Client: What is the target?

Consultant: It is a MalT-like TPR region domain-containing protein from Hungatella hathewayi, possibly just one domain. The site is a largely helical surface mixing hydrophobic, polar and charged side chains.

Client: The target sequence is: MSLSNRLIQQYQNSMTTNHSVFREVLKMTEECLTLAEHEFEKKGAVYMSLGNLYVTVEDWKKALEYFKLAKKQFTISNSRYLESAEMAIGIYENY

The starting 69-residue minibinder is: MSERRKEKLYRVARESGLSEEEAKELVELFEENSGNEGLSIYIALKALRGDSPAKSYLEVIDILFEEEE

Consultant: Every structure and outcome here is computed, not measured. The starting binder, our first baseline, has no reliable docked position.

Client: Were the binder to carry phenylalanine 65 to isoleucine, in helix 4, how would it fare?

Consultant: Without a settled pose, the phenylalanine has no known partners. The design is likely on par with the baseline, which stays. Isoleucine lies against target Glu41 and Tyr81, with a backbone hydrogen bond to Arg80, apparently without net benefit.

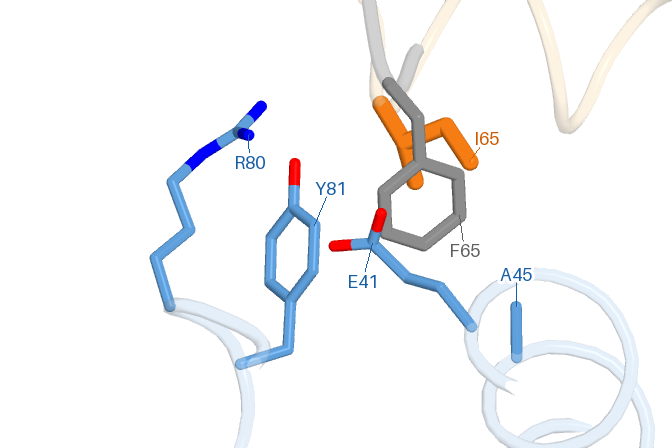
Phenylalanine 65 to isoleucine near target Glu41, Arg80 and Tyr81, with the old side chain gray, the new orange and target residues blue. In every panel, a dashed line is a polar contact in that particular model; the text goes by what most predictions agree on, which may be fewer bonds.

Client: Do leucine 58 to methionine, in helix 4, and glutamate 66 to isoleucine, in a loop, compromise binding?

Consultant: Neither original has assignable contacts. Predicted binding matches the baseline, so both changes are dropped. The pose remains uncertain.

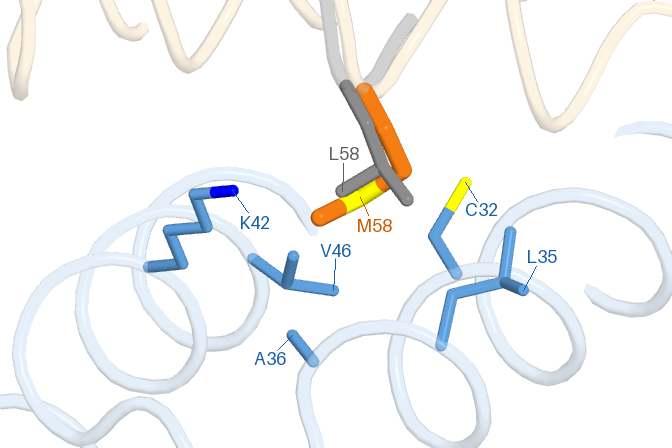
Leucine 58 to methionine near target Cys32, Leu35 and Lys42.

Client: Does it bind more tightly with leucine 29 to methionine in helix 2, plus glutamate 37 to aspartate, leucine 45 to valine and lysine 46 to glutamate in helix 3?

Consultant: Their original partners are unknown too. Predicted binding is weaker, and without a dependable pose, contacts cannot say why.

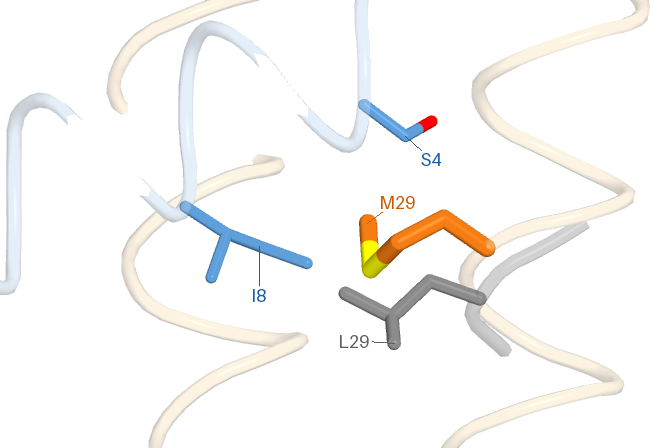
Leucine 29 to methionine near target Ser4 and Ile8.

Client: How would glutamate 28 to aspartate, in helix 2, fare?

Consultant: The glutamate has no established partner. This is likely level with the baseline, which stands. Shortening the side chain keeps its charge and leaves docking unresolved.

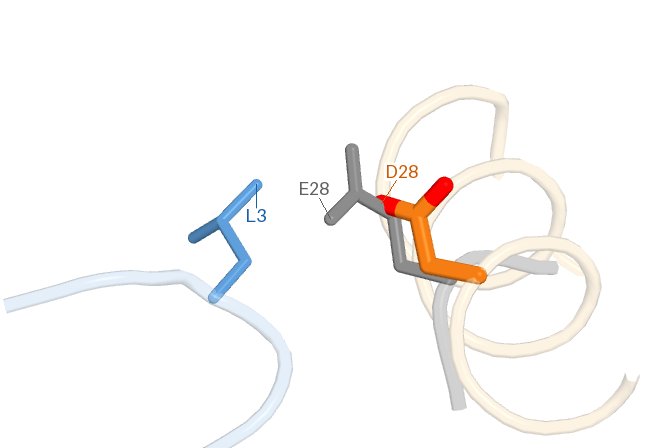
Glutamate 28 to aspartate near target Leu3.

Client: Do leucine 39 to serine and isoleucine 43 to serine, in helix 3, compromise binding?

Consultant: Neither can yet be placed against the target. Yes, predicted binding suffers, and no clear pose emerges. Two small polar residues may support the fold less well than the hydrophobic originals.

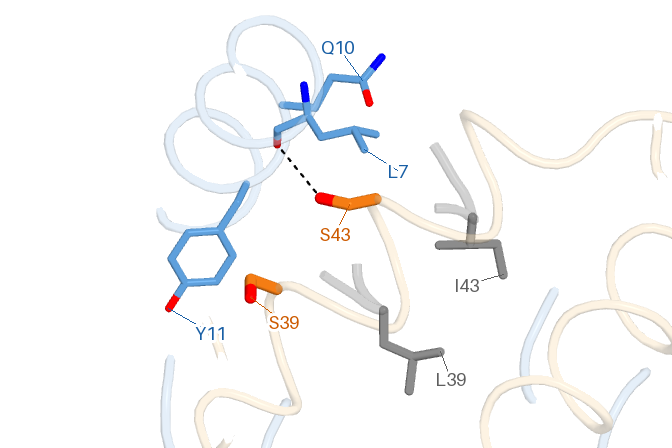
Leucine 39 to serine and isoleucine 43 to serine near target Leu7, Gln10 and Tyr11, with the old binder laid onto the new pose.

Client: Does asparagine 33 to valine, in helix 2, with phenylalanine 65 to leucine bind more tightly?

Consultant: Both start without defined contacts. Yes, it is predicted to, and becomes the baseline. Val33 grazes target Ile8. Leu65 rests on target Glu41, Lys42 and Tyr81, with a backbone hydrogen bond to Arg80. Leucine may fit those charged residues' carbon stems better than isoleucine does, but the valine could also be responsible.

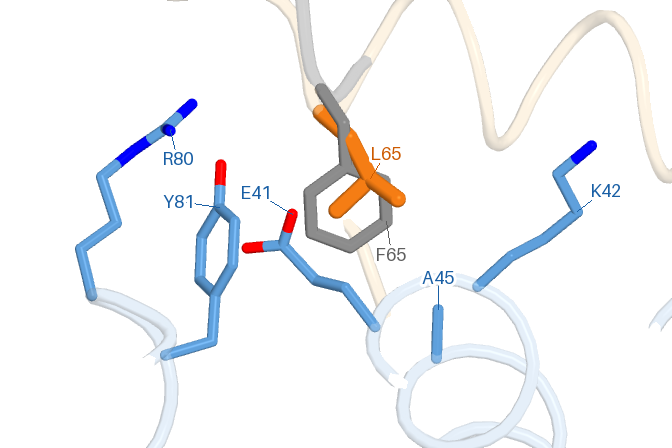
Phenylalanine 65 to leucine near target Glu41, Lys42, Arg80 and Tyr81.

Client: How would it fare with phenylalanine 30 to tyrosine in helix 2, glutamate 37 to proline, loop glycine 50 to leucine, and leucine 64 to phenylalanine in helix 4?

Consultant: Binder Glu37 brushes target Asn52, and the backbone at 64 bonds to target Tyr81; the others lack lasting contacts. It is likely a tie, so the baseline stays. The pose shifts, Pro37 meets target Ala45 and Tyr81, and Leu50 skims Glu24 and Val25. Losses, including a salt bridge to target Arg6, may cancel the gains.

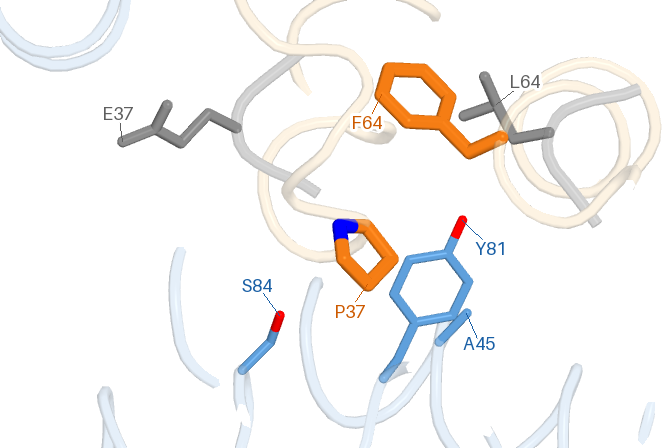
Glutamate 37 to proline and leucine 64 to phenylalanine near target Ala45 and Tyr81, with the old binder laid onto the new pose.

Client: Do glutamate 37 to phenylalanine, isoleucine 41 to methionine, tyrosine 42 to phenylalanine and lysine 46 to tyrosine, all in helix 3, compromise binding?

Consultant: Beyond Glu37's light touch, only Ile41 engages the target, at Ile8 and Tyr11. No, this is a predicted improvement, and the new baseline. In a shifted pose, Phe37 covers target Ala45, Met48 and Tyr81; Met41 meets Ser49; Phe42 reaches Val25 and Thr56; and Tyr46 lies on Tyr11 and Val21. Replacing charges with rings plausibly buries more hydrophobic surface, though no single change can be credited.

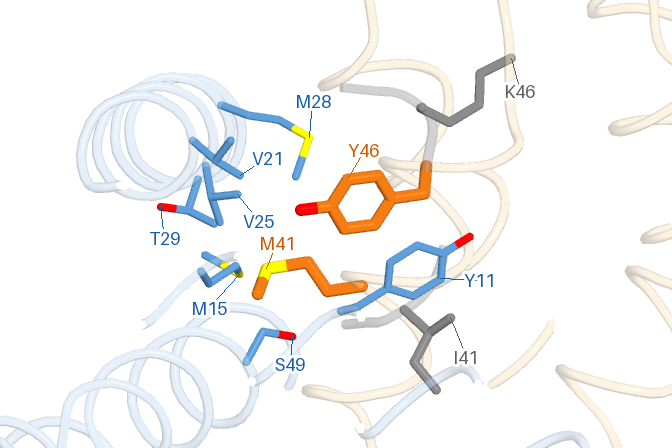
Isoleucine 41 to methionine and lysine 46 to tyrosine near target Tyr11, Val21 and Ser49, with the old binder laid onto the new pose.

Client: Is binding tighter with tyrosine 46 to lysine plus, in helix 4, alanine 54 to glutamate, isoleucine 61 to leucine and leucine 65 to tyrosine?

Consultant: Tyr46 and Leu65 sit as described; Ala54 touches target Glu31, and Ile61 target Lys42 and Ala45. No, predicted binding is far weaker, and the pose becomes unreliable. Losing the ring at 46, placing an acid beside target Glu31 or crowding position 65 could each contribute.

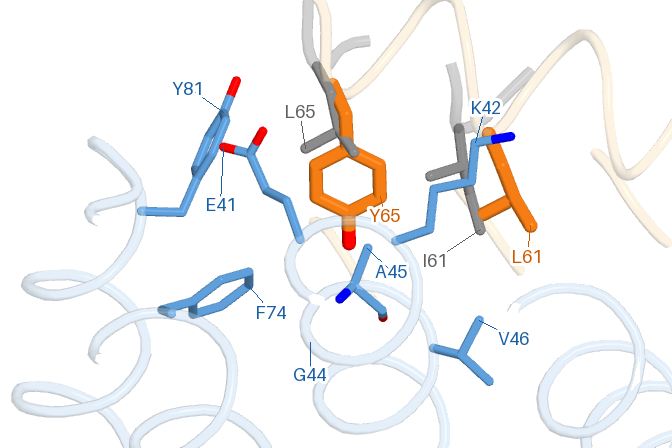
Leucine 65 to tyrosine and isoleucine 61 to leucine near target Glu41, Lys42, Ala45 and Tyr81, with the variant laid onto the earlier pose.

Client: How would leucine 58 to tryptophan fare?

Consultant: The leucine nestles against target Cys32 and Leu35. The design is likely far worse than the baseline. Tryptophan keeps Cys32 and reaches Ala36 and Lys42 but leaves Leu35, while binder Ala54 loses target Glu31. The large ring probably disturbs how helix 4 sits.

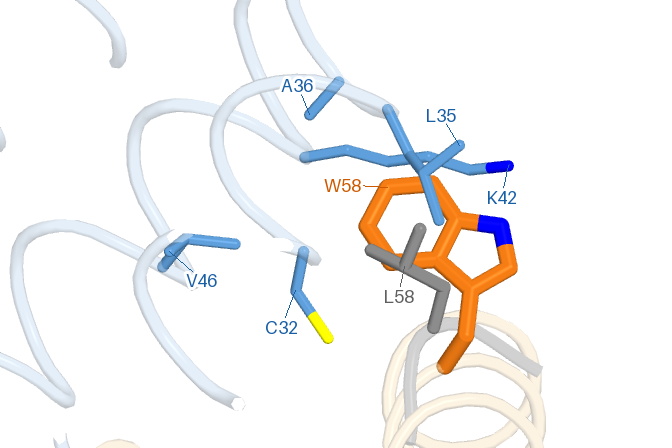
Leucine 58 to tryptophan near target Cys32, Leu35, Ala36 and Lys42.

Client: Does leucine 45 to tyrosine compromise binding?

Consultant: This helix 3 leucine contacts target Val25 and Met28. No, it is a large predicted improvement, and becomes the baseline. Tyrosine keeps both, extends to Val21 and Glu24, and hydrogen-bonds to Glu24. A ring with a polar tip seems suited to a hydrophobic patch edged by an acid. Binder Tyr46 also gains target Leu7 and a hydrogen bond to Gln10's backbone.

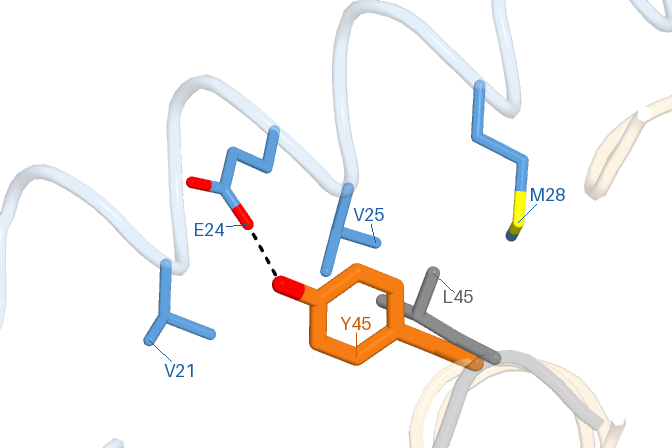
Leucine 45 to tyrosine near target Val21, Glu24, Val25 and Met28.

Client: Is binding tighter with glutamate 25 to glutamine in helix 2, plus glycine 38 to glutamate, leucine 39 to valine and tyrosine 45 to aspartate in helix 3?

Consultant: Besides Tyr45's contacts, binder Glu25 touches target Leu3 and bonds to its backbone, while Gly38 and Leu39 graze target Asn52 and Tyr11 respectively. No, predicted binding is much weaker. Gln25 loses the bond, Glu38 leans on Asn52, Val39 disengages, and Asp45 only brushes Tyr11. Vacating the hydrophobic patch and putting an acid near target Glu24 is a plausible cause, though not isolated.

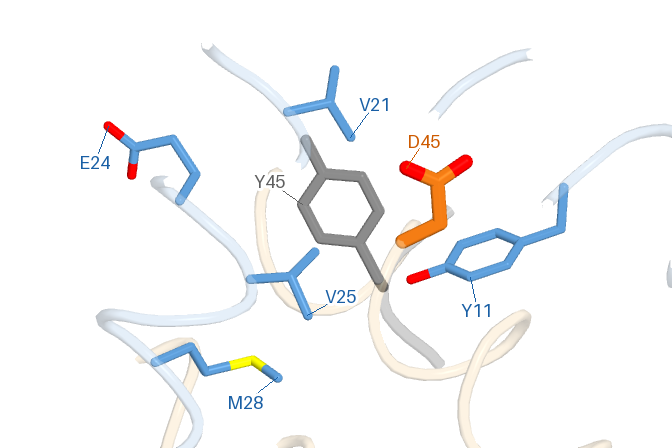
Tyrosine 45 to aspartate near target Tyr11, Val21, Glu24, Val25 and Met28.

Client: How would alanine 47 to lysine, in helix 3, with alanine 54 to asparagine fare?

Consultant: Ala47 sits against target Leu7, and Ala54 against target Met28 and Glu31. It is likely far below the baseline. Lys47 holds no partner; Asn54 hydrogen-bonds to Glu31 but loses Met28. The salt bridge from binder Glu22 to target Arg6 also goes. These close approaches may need small side chains.

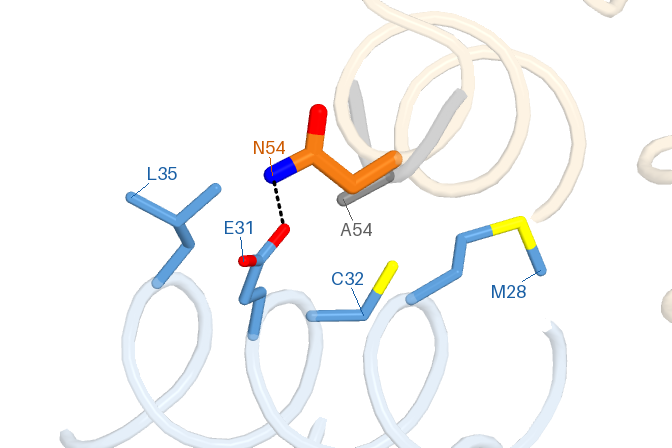
Alanine 54 to asparagine near target Met28 and Glu31.

Client: Does tyrosine 57 to valine, in helix 4, compromise binding?

Consultant: The tyrosine lies on target Met28 and Cys32 and hydrogen-bonds to Ser49. Yes, predicted binding drops. Valine keeps both hydrophobic partners but loses the bond, suggesting that tyrosine's reach and hydroxyl matter.

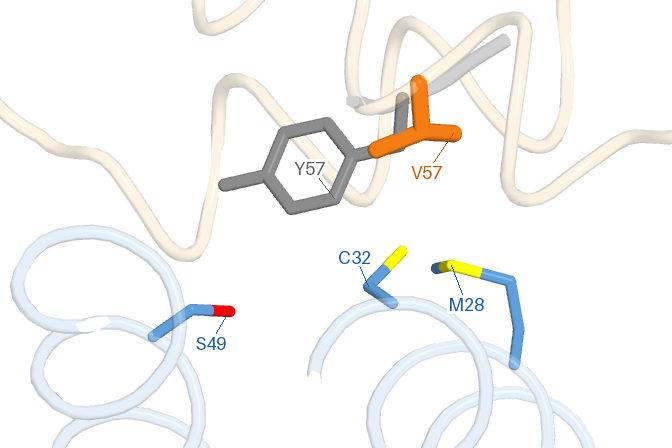
Tyrosine 57 to valine near target Met28, Cys32 and Ser49.

Client: Is binding tighter with loop arginine 49 to leucine, plus lysine 55 to isoleucine, isoleucine 61 to leucine and leucine 65 to methionine in helix 4?

Consultant: Binder Arg49 sits near the like-charged target Arg6, Lys55 skims target Leu35, and Ile61 and Leu65 flank target Lys42. No, predicted binding is far weaker, despite removing that repulsion. Positions 55 and 61 keep their partners, Met65 trades Lys42 for Ala45, and binder Tyr46 loses hydrogen bonds to target Gln10 and Ser14. Those losses may matter, but the responsible change is unclear.

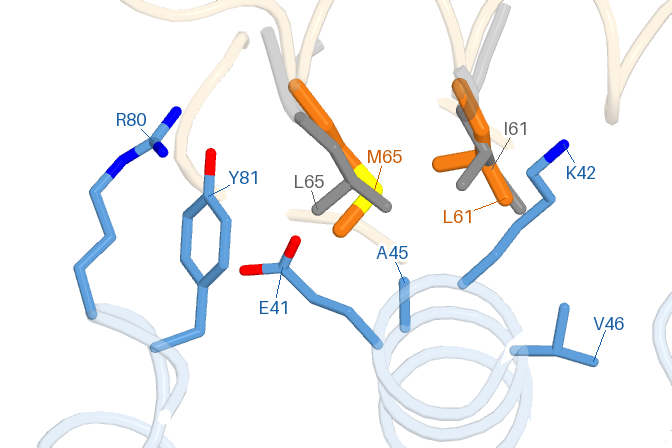
Leucine 65 to methionine and isoleucine 61 to leucine near target Glu41, Lys42, Ala45 and Tyr81.

Client: How would serine 40 to isoleucine, in helix 3, fare?

Consultant: The serine has no persistent target contact. The design is likely far worse than the baseline. Isoleucine has none either, yet binder Met41 loses target Leu53, and Phe42 loses target Thr56. The added bulk may displace the helix indirectly.

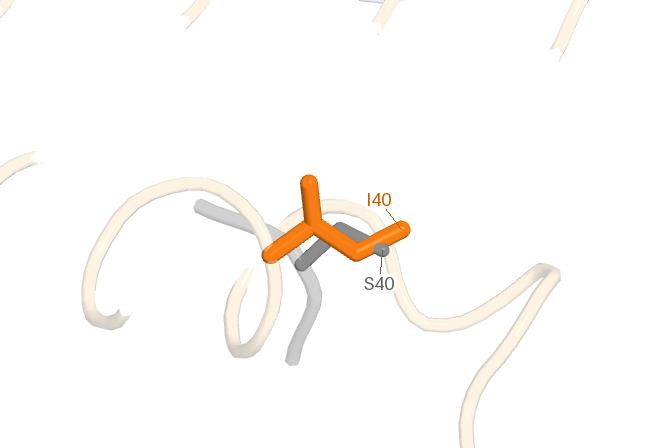
Serine 40 to isoleucine, with no target residue close enough to draw.

Client: Does phenylalanine 37 to tyrosine compromise binding?

Consultant: The phenylalanine covers target Ala45, Met48 and Tyr81, and its backbone bonds to Ser49. Yes, predicted binding falls sharply. Tyrosine retains Met48 and the bond but loses Ala45 and Tyr81. Its hydroxyl gains no partner and may push the ring out of place.

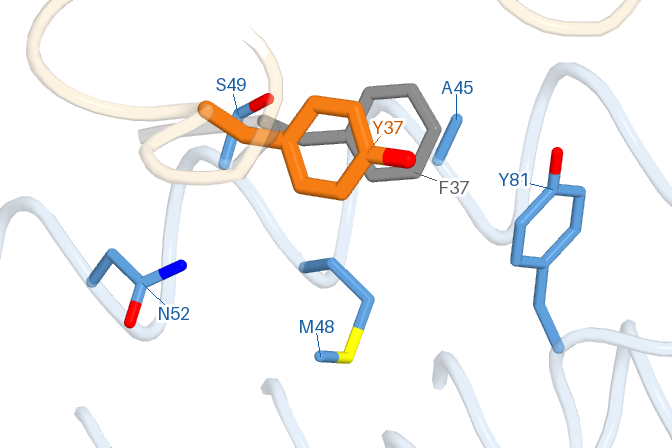
Phenylalanine 37 to tyrosine near target Ala45, Met48, Ser49 and Tyr81.

Client: Which design is best overall?

Consultant: The one that introduces Tyr45, carrying forward Val33, Phe37, Met41, Phe42, Tyr46 and Leu65. It is predicted to bind far better than the start, with a confidently modelled interface.

Its sequence is: MSERRKEKLYRVARESGLSEEEAKELVELFEEVSGNFGLSMFIAYYALRGDSPAKSYLEVIDILLEEEE

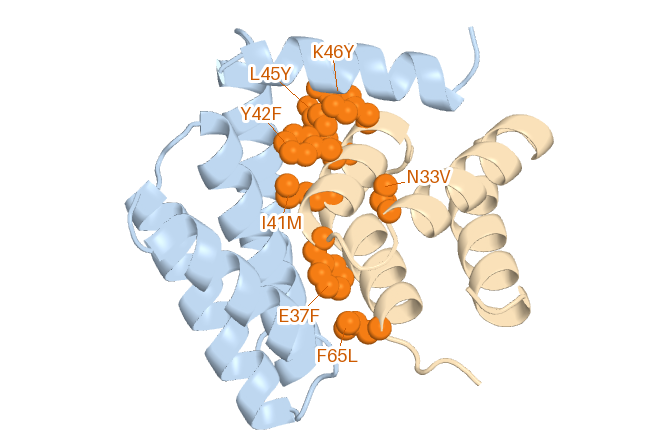
The final complex, with the target pale blue, the binder pale orange and side chains differing from the start as orange spheres.

Client: So what does this target want from a binder?

Consultant: The predictions favor broad hydrophobic packing from helices 3 and 4, with well-placed hydrogen bonds. Single changes support tyrosine at binder position 45, reaching target Glu24; tyrosine at 57, reaching target Ser49; phenylalanine at 37; leucine at 58; and a small residue at 40.

Grouped changes suggest, less firmly, keeping binder Met41, Phe42, Tyr46, Ile61, Leu65 and the alanines at 47 and 54. At the rim, binder Glu22, Asp62 and Glu67 pair with target Arg6, Lys42 and Arg80 respectively.

The predictions disfavor extra bulk at 40 or 58, a hydroxyl on the ring at 37, a short side chain at 57, and probably charges at 45, 46, 47 or 54.